# Designing a minibinder for a PadR family regulator

A tryptophan on one of the target's helices is the landmark of this site, meeting the starting binder with both its ring and its backbone. The target is a PadR family transcriptional regulator from Mycobacteriales, and the binder is an 81-residue miniprotein with three helices. Every structure and outcome here is a computational prediction, and no binding has been measured.

Target sequence: MAIPTTRMLVLAVVRILQPVHGYDVRRELLAWQAETWANVKPGSVYGALNTLQREGLIEVEGVGQDGARPERTTYRITTEGERQFGDMVREAVWSTERPKNPYLASVALMPHLPREEVVAALRARILKFEAELSQWRREEQRILEGSGNPAEGDPYHVADAVRLSADHIEADLNWSRKTLARIESGELDVWSGSHWNIGTVDAAGVPASGTARARQRAGGTARTREREV

Starting binder: MSNSEFYSEFYDNAPPGETAAERYQRYKAAMKEFAKEQAAEVERLREAGDHEEADRLAREFYLFWAFITFMMFMGYMGANQ

This is the structural model for those sequences.
């Protein structure tokens, strides 16, 4: 079972920023938008801190009595925390788990919309992804042209993360362009009522049109059927 | 100053209403100055013959910079979708 990303990143933030308040850990993960790109659940950050502390991976900084509330508690990583952080990072780097693609549900449901609405949606999708791809590629190039040190640049592996994101956008863009072209040419047609011919039987109990079934082309799609036009 | 002290000061100096893009740019400017301080301390340690401590400081600073810059960049890009 994969380690929850929230647990790993909370431990990482403590390790890097220690000594650090629990409130600050949650605040920074929110400011970094970790919910959107890493699926960090903001509501579980304090729970993760408590669990990490109970497990002995982090500890309260300092000595004496601490009457502060948990979000005011200052943490640092323990020796066992360092060891398990290394294990978490190793598991994450070795992972080949594929991300979910919820747009596949949108593809499954396209026949429920008018053809021209799907065309319009794909055109809008293409324009948006062209702009996004351009932005990501500019950032990739900027980082690669930089020094790769803190004086005049960003760490180069940020460019590799940017390229990963850009390559996914480009794949979606290429899919969108091809799908739009197939709809417009008639190769993909799931909207025409004439494509709902599911077969017939001849009057005398022989399959209908058993000798003349040739009017339908391959592919059961609507007006954009690949082989109809 | 330590990495955590730098980050605490950077946070405490945030202007009201700072956008994610403004935060990213302010972070980069602050980090550039902090990096100069760390490079100077690394050089001082090497000149004093303390090569193990110099390497340790350089490595810990590099890891801090690499992680925080990555996170700041992702926050910036997430806000600019």

That tryptophan is target Trp32. Binder helix 3 lies against it and against target Ile16, Trp37 and Val158, while helices 1 and 2 reach charged residues such as target Glu28 and Asp154. Each candidate carries mutations in the binder and is compared with the parent sequence, the best design up to that point.

## 1. Arg23→Tyr, Met77→Leu, Gln81→Asn

Together these mutations are computed to be strongly unfavorable. In the parent, Arg23 forms a salt bridge with target Glu28, Met77 rests on target Gln135, Trp136 and Glu139, and Gln81 has no stable partner. The candidate cannot be placed reliably on the target, and no single mutation can be blamed.

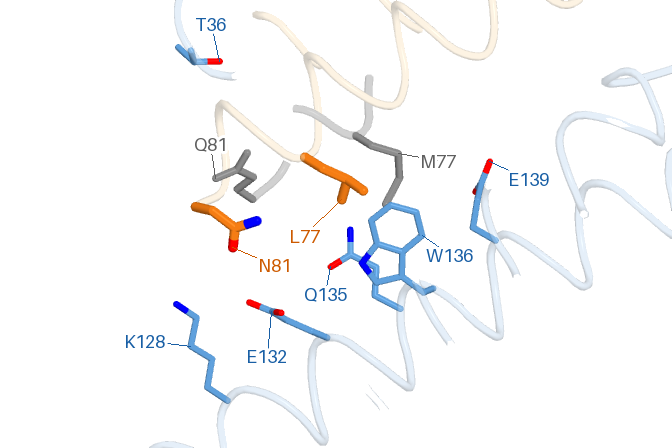
Met77→Leu and Gln81→Asn near target Gln135, Trp136 and Glu139, with old side chains in gray, new ones in orange and target residues in blue. Here and below, any dashes link polar atoms that lie close in one sampled model; only those that persist from model to model count as bonds in the text.

## 2. Met71→Tyr

Predicted affinity decreases sharply with Met71→Tyr. The methionine fits against target Trp32 and Trp37, whereas tyrosine leaves the binding mode uncertain. A flexible chain can probably adapt to these two rings in a way that a rigid phenol cannot.

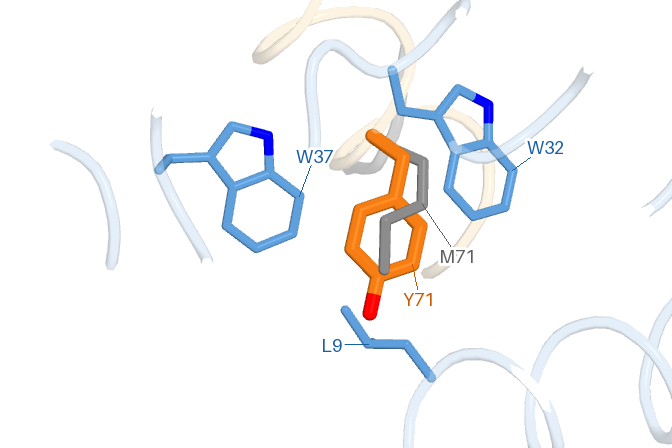
Met71→Tyr beside target Leu9, Trp32 and Trp37.

## 3. Lys32→Trp

With Lys32→Trp, the modelled interface deteriorates. Both side chains touch Ala151 in a target loop, so the large ring finds no additional partner. The contacts leave the decline unexplained.

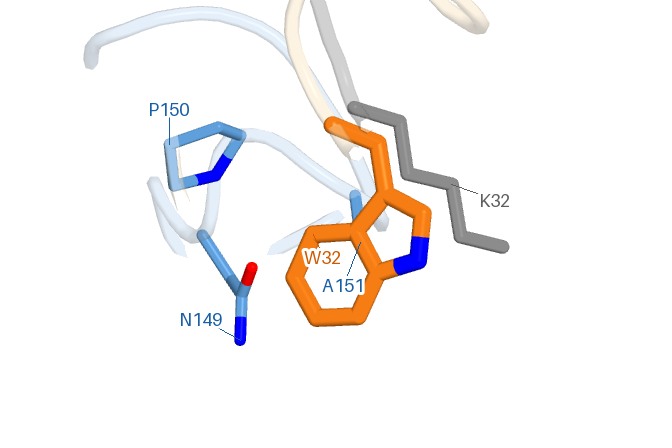
Lys32→Trp near target Asn149, Pro150 and Ala151.

## 4. Met74→Val

Met74→Val is computed to be very unfavorable. Valine retains the contact with target Trp37, but binder Arg23 loses its salt bridge and binder Tyr24 its hydrogen bonds, while helix 1 forms new ones. Replacing a long, unbranched chain may shift how the whole binder sits.

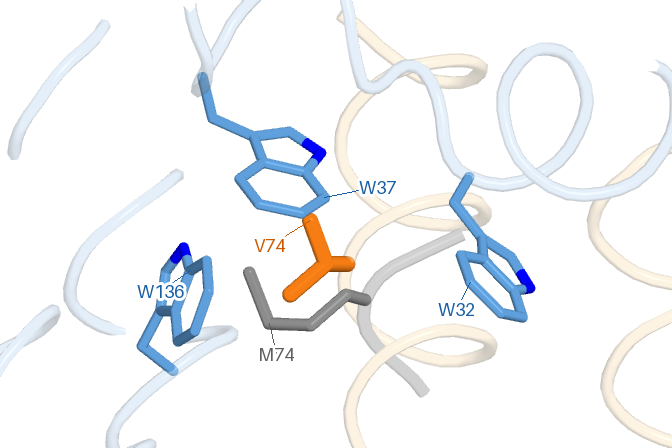
Met74→Val with target Trp32, Trp37 and Trp136.

## 5. Phe67→Ile, Phe70→Glu, Tyr76→His

The modelled interface deteriorates severely under this combination. The parent's Phe67 covers target Ala12, Val13, Ile16 and Trp32, its Phe70 covers target Trp37, His157, Val158 and Ala161, and its Tyr76 only grazes target Glu139. No dependable complex emerges afterward. Burying a carboxylate at position 70 is a plausible cause, although that change is not tested alone.

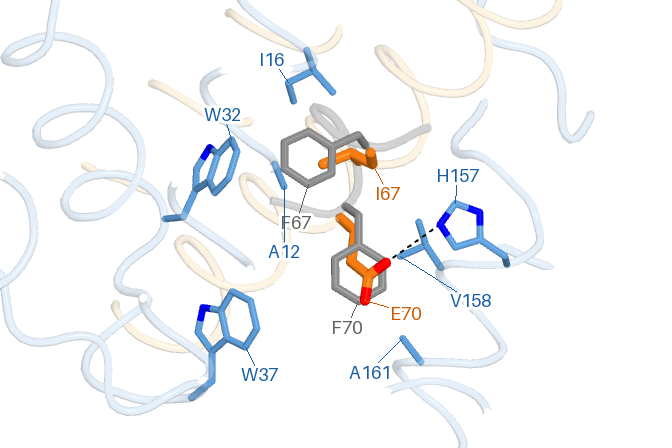
Phe70→Glu and Phe67→Ile among target Ile16, Trp32, Trp37 and Val158.

## 6. Trp65→Ser

Predicted affinity is essentially unchanged by Trp65→Ser, which is not kept. Serine gives up the tryptophan's contacts with target Asn149, Pro150, Asp154 and Pro155, and other binder contacts with this loop also disappear. Either the loop contributes little, or new contacts with target Leu17 and Ile143 compensate.

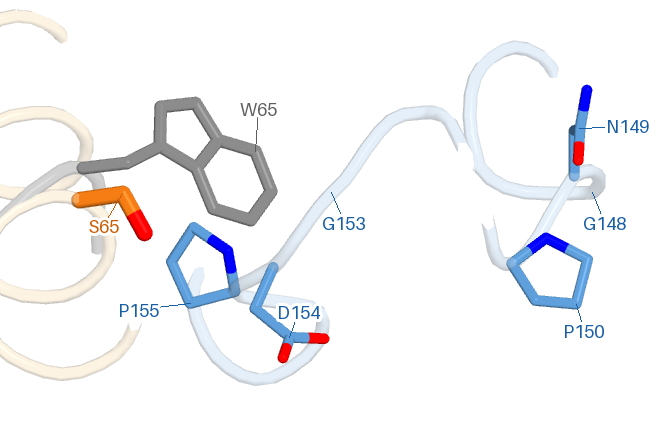
Trp65→Ser beside target Asn149, Pro150, Asp154 and Pro155.

## 7. Phe73→Pro

Phe73→Pro brings a large decrease in predicted affinity. Phenylalanine lies against target Glu139, Val158 and Val162, but with proline the binder has no well-defined position. Proline lacks the amide hydrogen needed for helical hydrogen bonding and probably distorts helix 3.

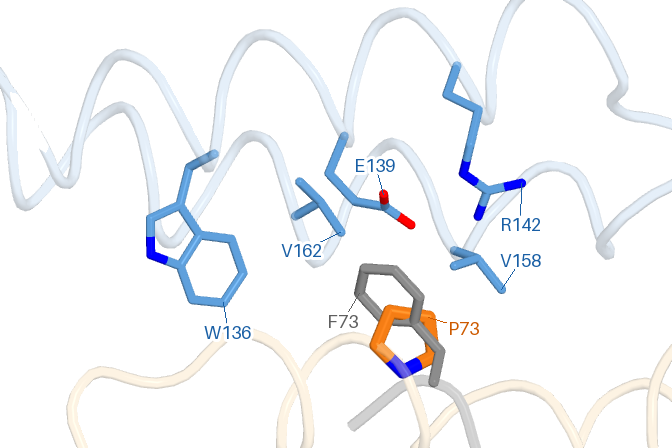
Phe73→Pro near target Glu139, Val158 and Val162.

## 8. Trp65→Ser, Phe67→Met, Met74→Phe

This set is computed to be highly unfavorable. Binder Ser65 hardly reaches the target loop, and Met67 keeps target Ala12, Val13 and Ile16 but loses Trp32. Binder Phe74 touches target Trp136 and Ala161 as well as Trp37. Because Trp65→Ser alone is neutral, suspicion falls on the other two mutations or on the combination.

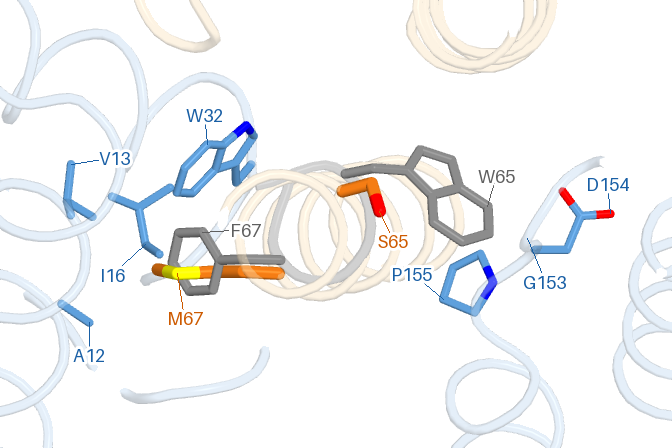
Phe67→Met and Trp65→Ser with target Ala12, Ile16, Trp32 and Pro155.

## 9. Lys32→Arg

Lys32→Arg is computed to be about neutral, so lysine stays. Arginine preserves the charge and the contact with target Ala151, adding a hydrogen bond to its backbone. Competition from water may leave such a bond with little net value.

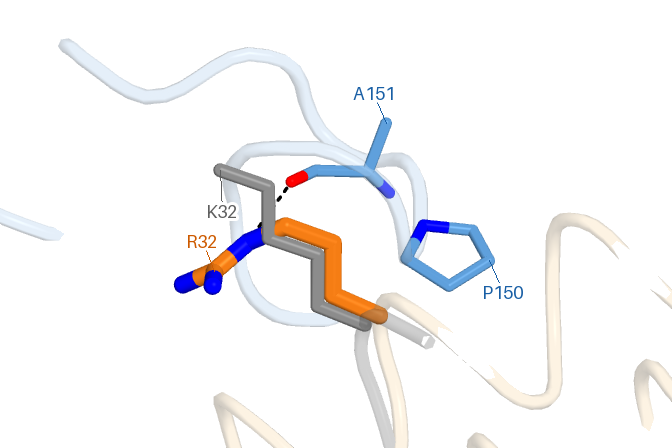
Lys32→Arg beside target Pro150 and Ala151.

## 10. Ala66→Gly, Phe67→Tyr, Ile68→Met

Predicted affinity decreases greatly when these neighbors change together. The parent's Ala66 touches target Pro155, and its Phe67 and Ile68 share target Ile16 and Trp32. The candidate yields no trustworthy arrangement. Glycine may loosen the helix, and tyrosine may push a hydroxyl into nonpolar surroundings, but the effects cannot be separated.

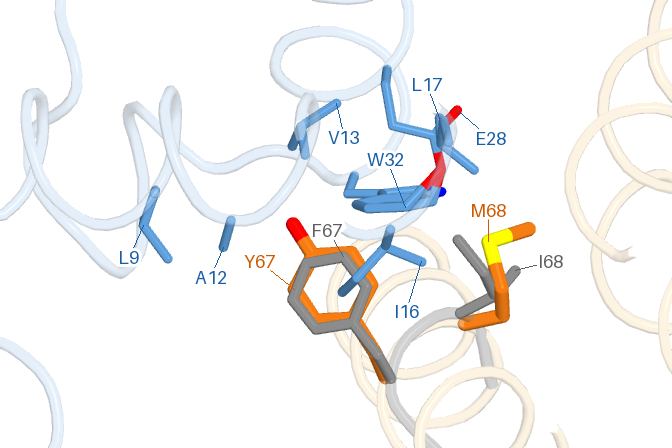
Phe67→Tyr and Ile68→Met near target Ala12, Val13, Ile16 and Trp32.

## 11. Ile68→Ser

The modelled interface deteriorates with Ile68→Ser. Serine loses isoleucine's contacts with target Ile16 and Trp32, and the polar bonds around target Glu28 rearrange. A small polar side chain probably leaves this hydrophobic patch poorly covered.

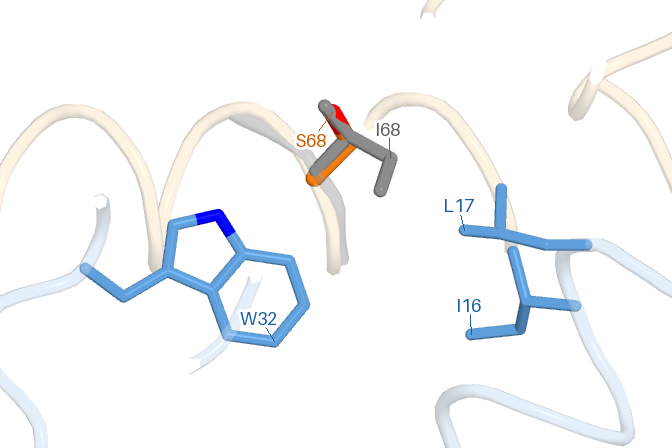
Ile68→Ser with target Ile16, Leu17 and Trp32.

## 12. Met74→Leu

For Met74→Leu, predicted affinity decreases steeply. Leucine still meets target Trp37, but binder Phe70 no longer does. Taken with the valine result, this suggests that hydrophobicity is not enough here and that methionine's slender shape matters.

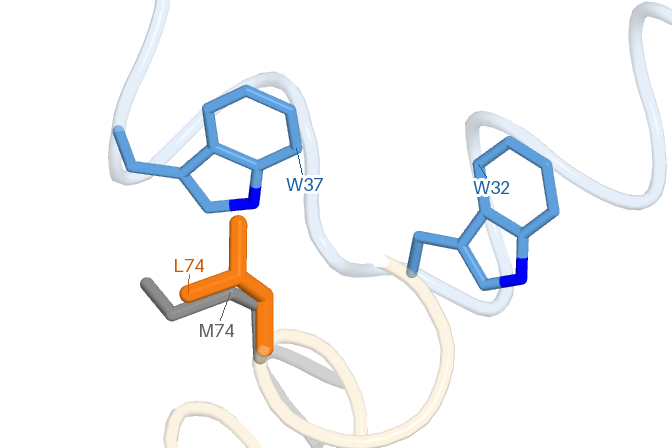
Met74→Leu beside target Trp32 and Trp37.

## 13. Ile68→Pro

Ile68→Pro is computed to be strongly unfavorable. Where isoleucine sits against target Ile16 and Trp32, proline leaves no reliably docked structure. The penalty exceeds that of serine, plausibly because a disturbed helix adds to the lost packing.

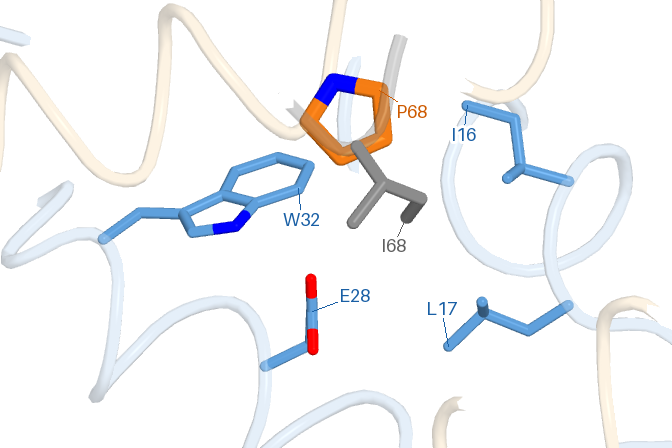
Ile68→Pro near target Ile16, Leu17, Glu28 and Trp32.

## 14. Arg23→Gly, Phe73→Leu, Gly78→Ala

These mutations leave predicted affinity roughly level, and the starting design remains the parent sequence. In the binder, Gly23 loses the salt bridge to target Glu28, Leu73 keeps target Glu139 but loses both valines, and Ala78 makes fuller contact with target Gln33. Gains may offset losses, but neither Arg23 nor Phe73 appears indispensable.

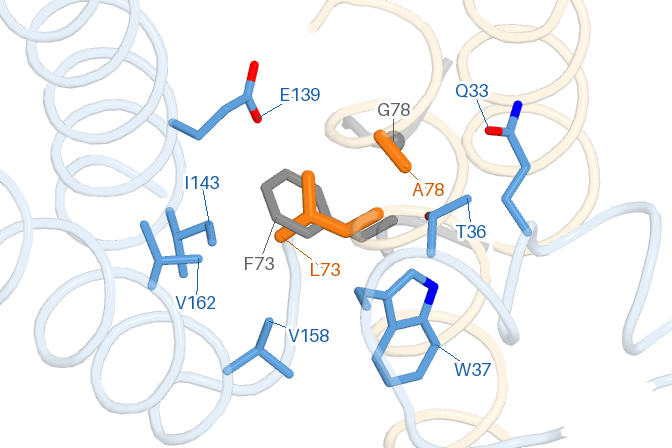
Phe73→Leu and Gly78→Ala with target Gln33, Glu139, Val158 and Val162.

## 15. Tyr76→Lys

Predicted affinity increases greatly with Tyr76→Lys, and this candidate becomes the parent sequence. Tyrosine only brushes target Glu139, whereas lysine forms a salt bridge with it. Binder Ser4 also gains contact with target Leu17. The new charge pair probably outweighs any repulsion from nearby target Arg142.

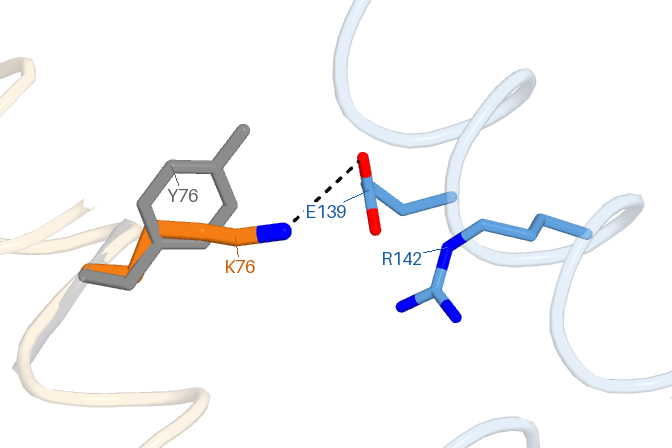
Tyr76→Lys beside target Glu139 and Arg142.

## 16. Phe64→Arg

Phe64→Arg is computed to be unfavorable and is not retained. Arginine keeps the contact with target Ile16, hydrogen bonds to its backbone and reaches target Leu17, but binder Tyr7 loses its hold on target Glu28. That loss, or the cost of placing a charge against nonpolar side chains, may exceed the gains.

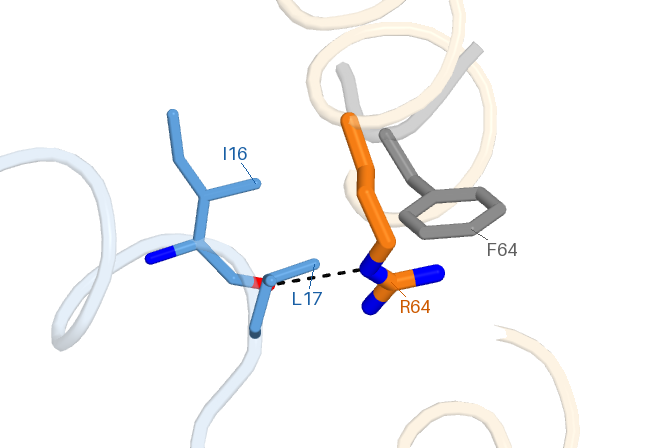
Phe64→Arg near target Ile16 and Leu17.

## 17. Tyr11→Arg

The modelled interface improves with Tyr11→Arg, which joins Lys76 in the parent sequence. Like tyrosine, arginine lies against target Arg27, and it adds a salt bridge to target Asp24. As at position 76, pairing with an acid seems worth the approach to a like charge.

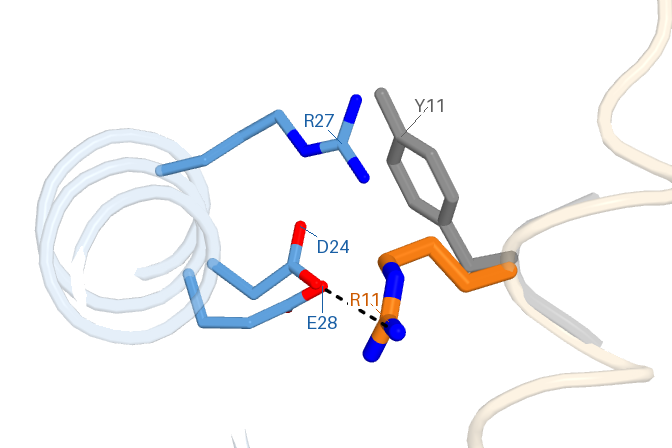
Tyr11→Arg with target Asp24, Arg27 and Glu28.

## 18. Leu63→Glu, Phe73→Ile, Gly78→Phe

This combination is computed to be favorable, and all three mutations are kept. Binder Leu63 scarcely meets target Ile16, whereas Glu63 forms a salt bridge with target Arg15. Binder Ile73 retains target Glu139 and Val158, exchanging Ile143 and Val162 for Asp154. Where glycine offered almost nothing, binder Phe78 spreads over target Gln33, Thr36, Trp37 and Trp136. Both the charge pair and the aromatic packing could help, but their shares are unknown.

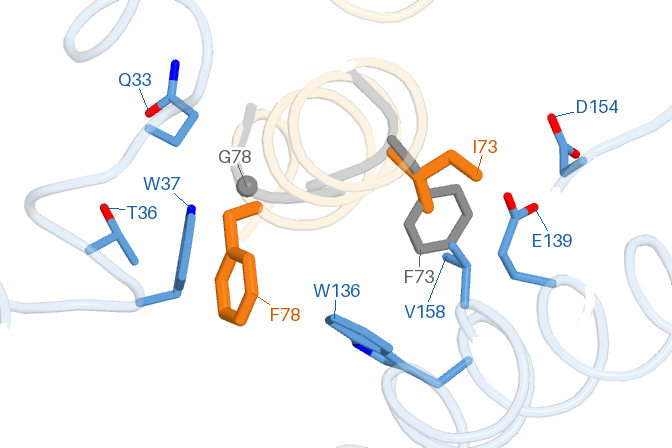
Phe73→Ile and Gly78→Phe among target Gln33, Trp37, Trp136, Glu139 and Val158.

## The resulting design

Candidate 18 is the best overall, with predicted affinity far above that of the start. It carries Tyr11→Arg, Leu63→Glu, Phe73→Ile, Tyr76→Lys and Gly78→Phe, and its interface is modelled with confidence.

Final binder: MSNSEFYSEFRDNAPPGETAAERYQRYKAAMKEFAKEQAAEVERLREAGDHEEADRLAREFYEFWAFITFMMIMGKMFANQ

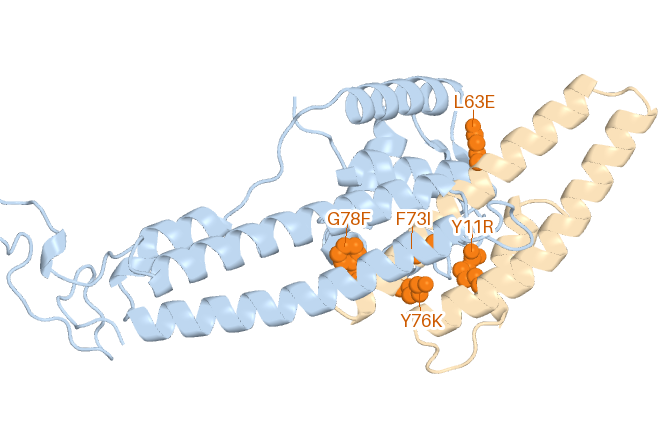
The final complex, with the target in pale blue, the binder in pale orange and the side chains that differ from the start as orange spheres.

## What this target wants from a binder

The predictions favor an unbroken helix 3 that presents hydrophobic side chains to target Ile16, Trp32, Trp37 and Val158. Single mutations support a substantial nonpolar residue at binder position 68, flexible methionines at 71 and 74, and phenylalanine over arginine at 64. Phenylalanines at 67, 70 and 78 also appear suitable, though that evidence comes from combined mutations.

Around this core, the predictions favor complementary charges: most clearly binder Lys76 with target Glu139, then binder Arg11 with target Asp24, and possibly binder Glu63 with target Arg15. Binder position 65 tolerates serine, and 73 accepts leucine or isoleucine in the combinations tried. The modelled results argue against proline within helix 3, serine at 68, tyrosine at 71, branched side chains at 74 and tryptophan at binder position 32.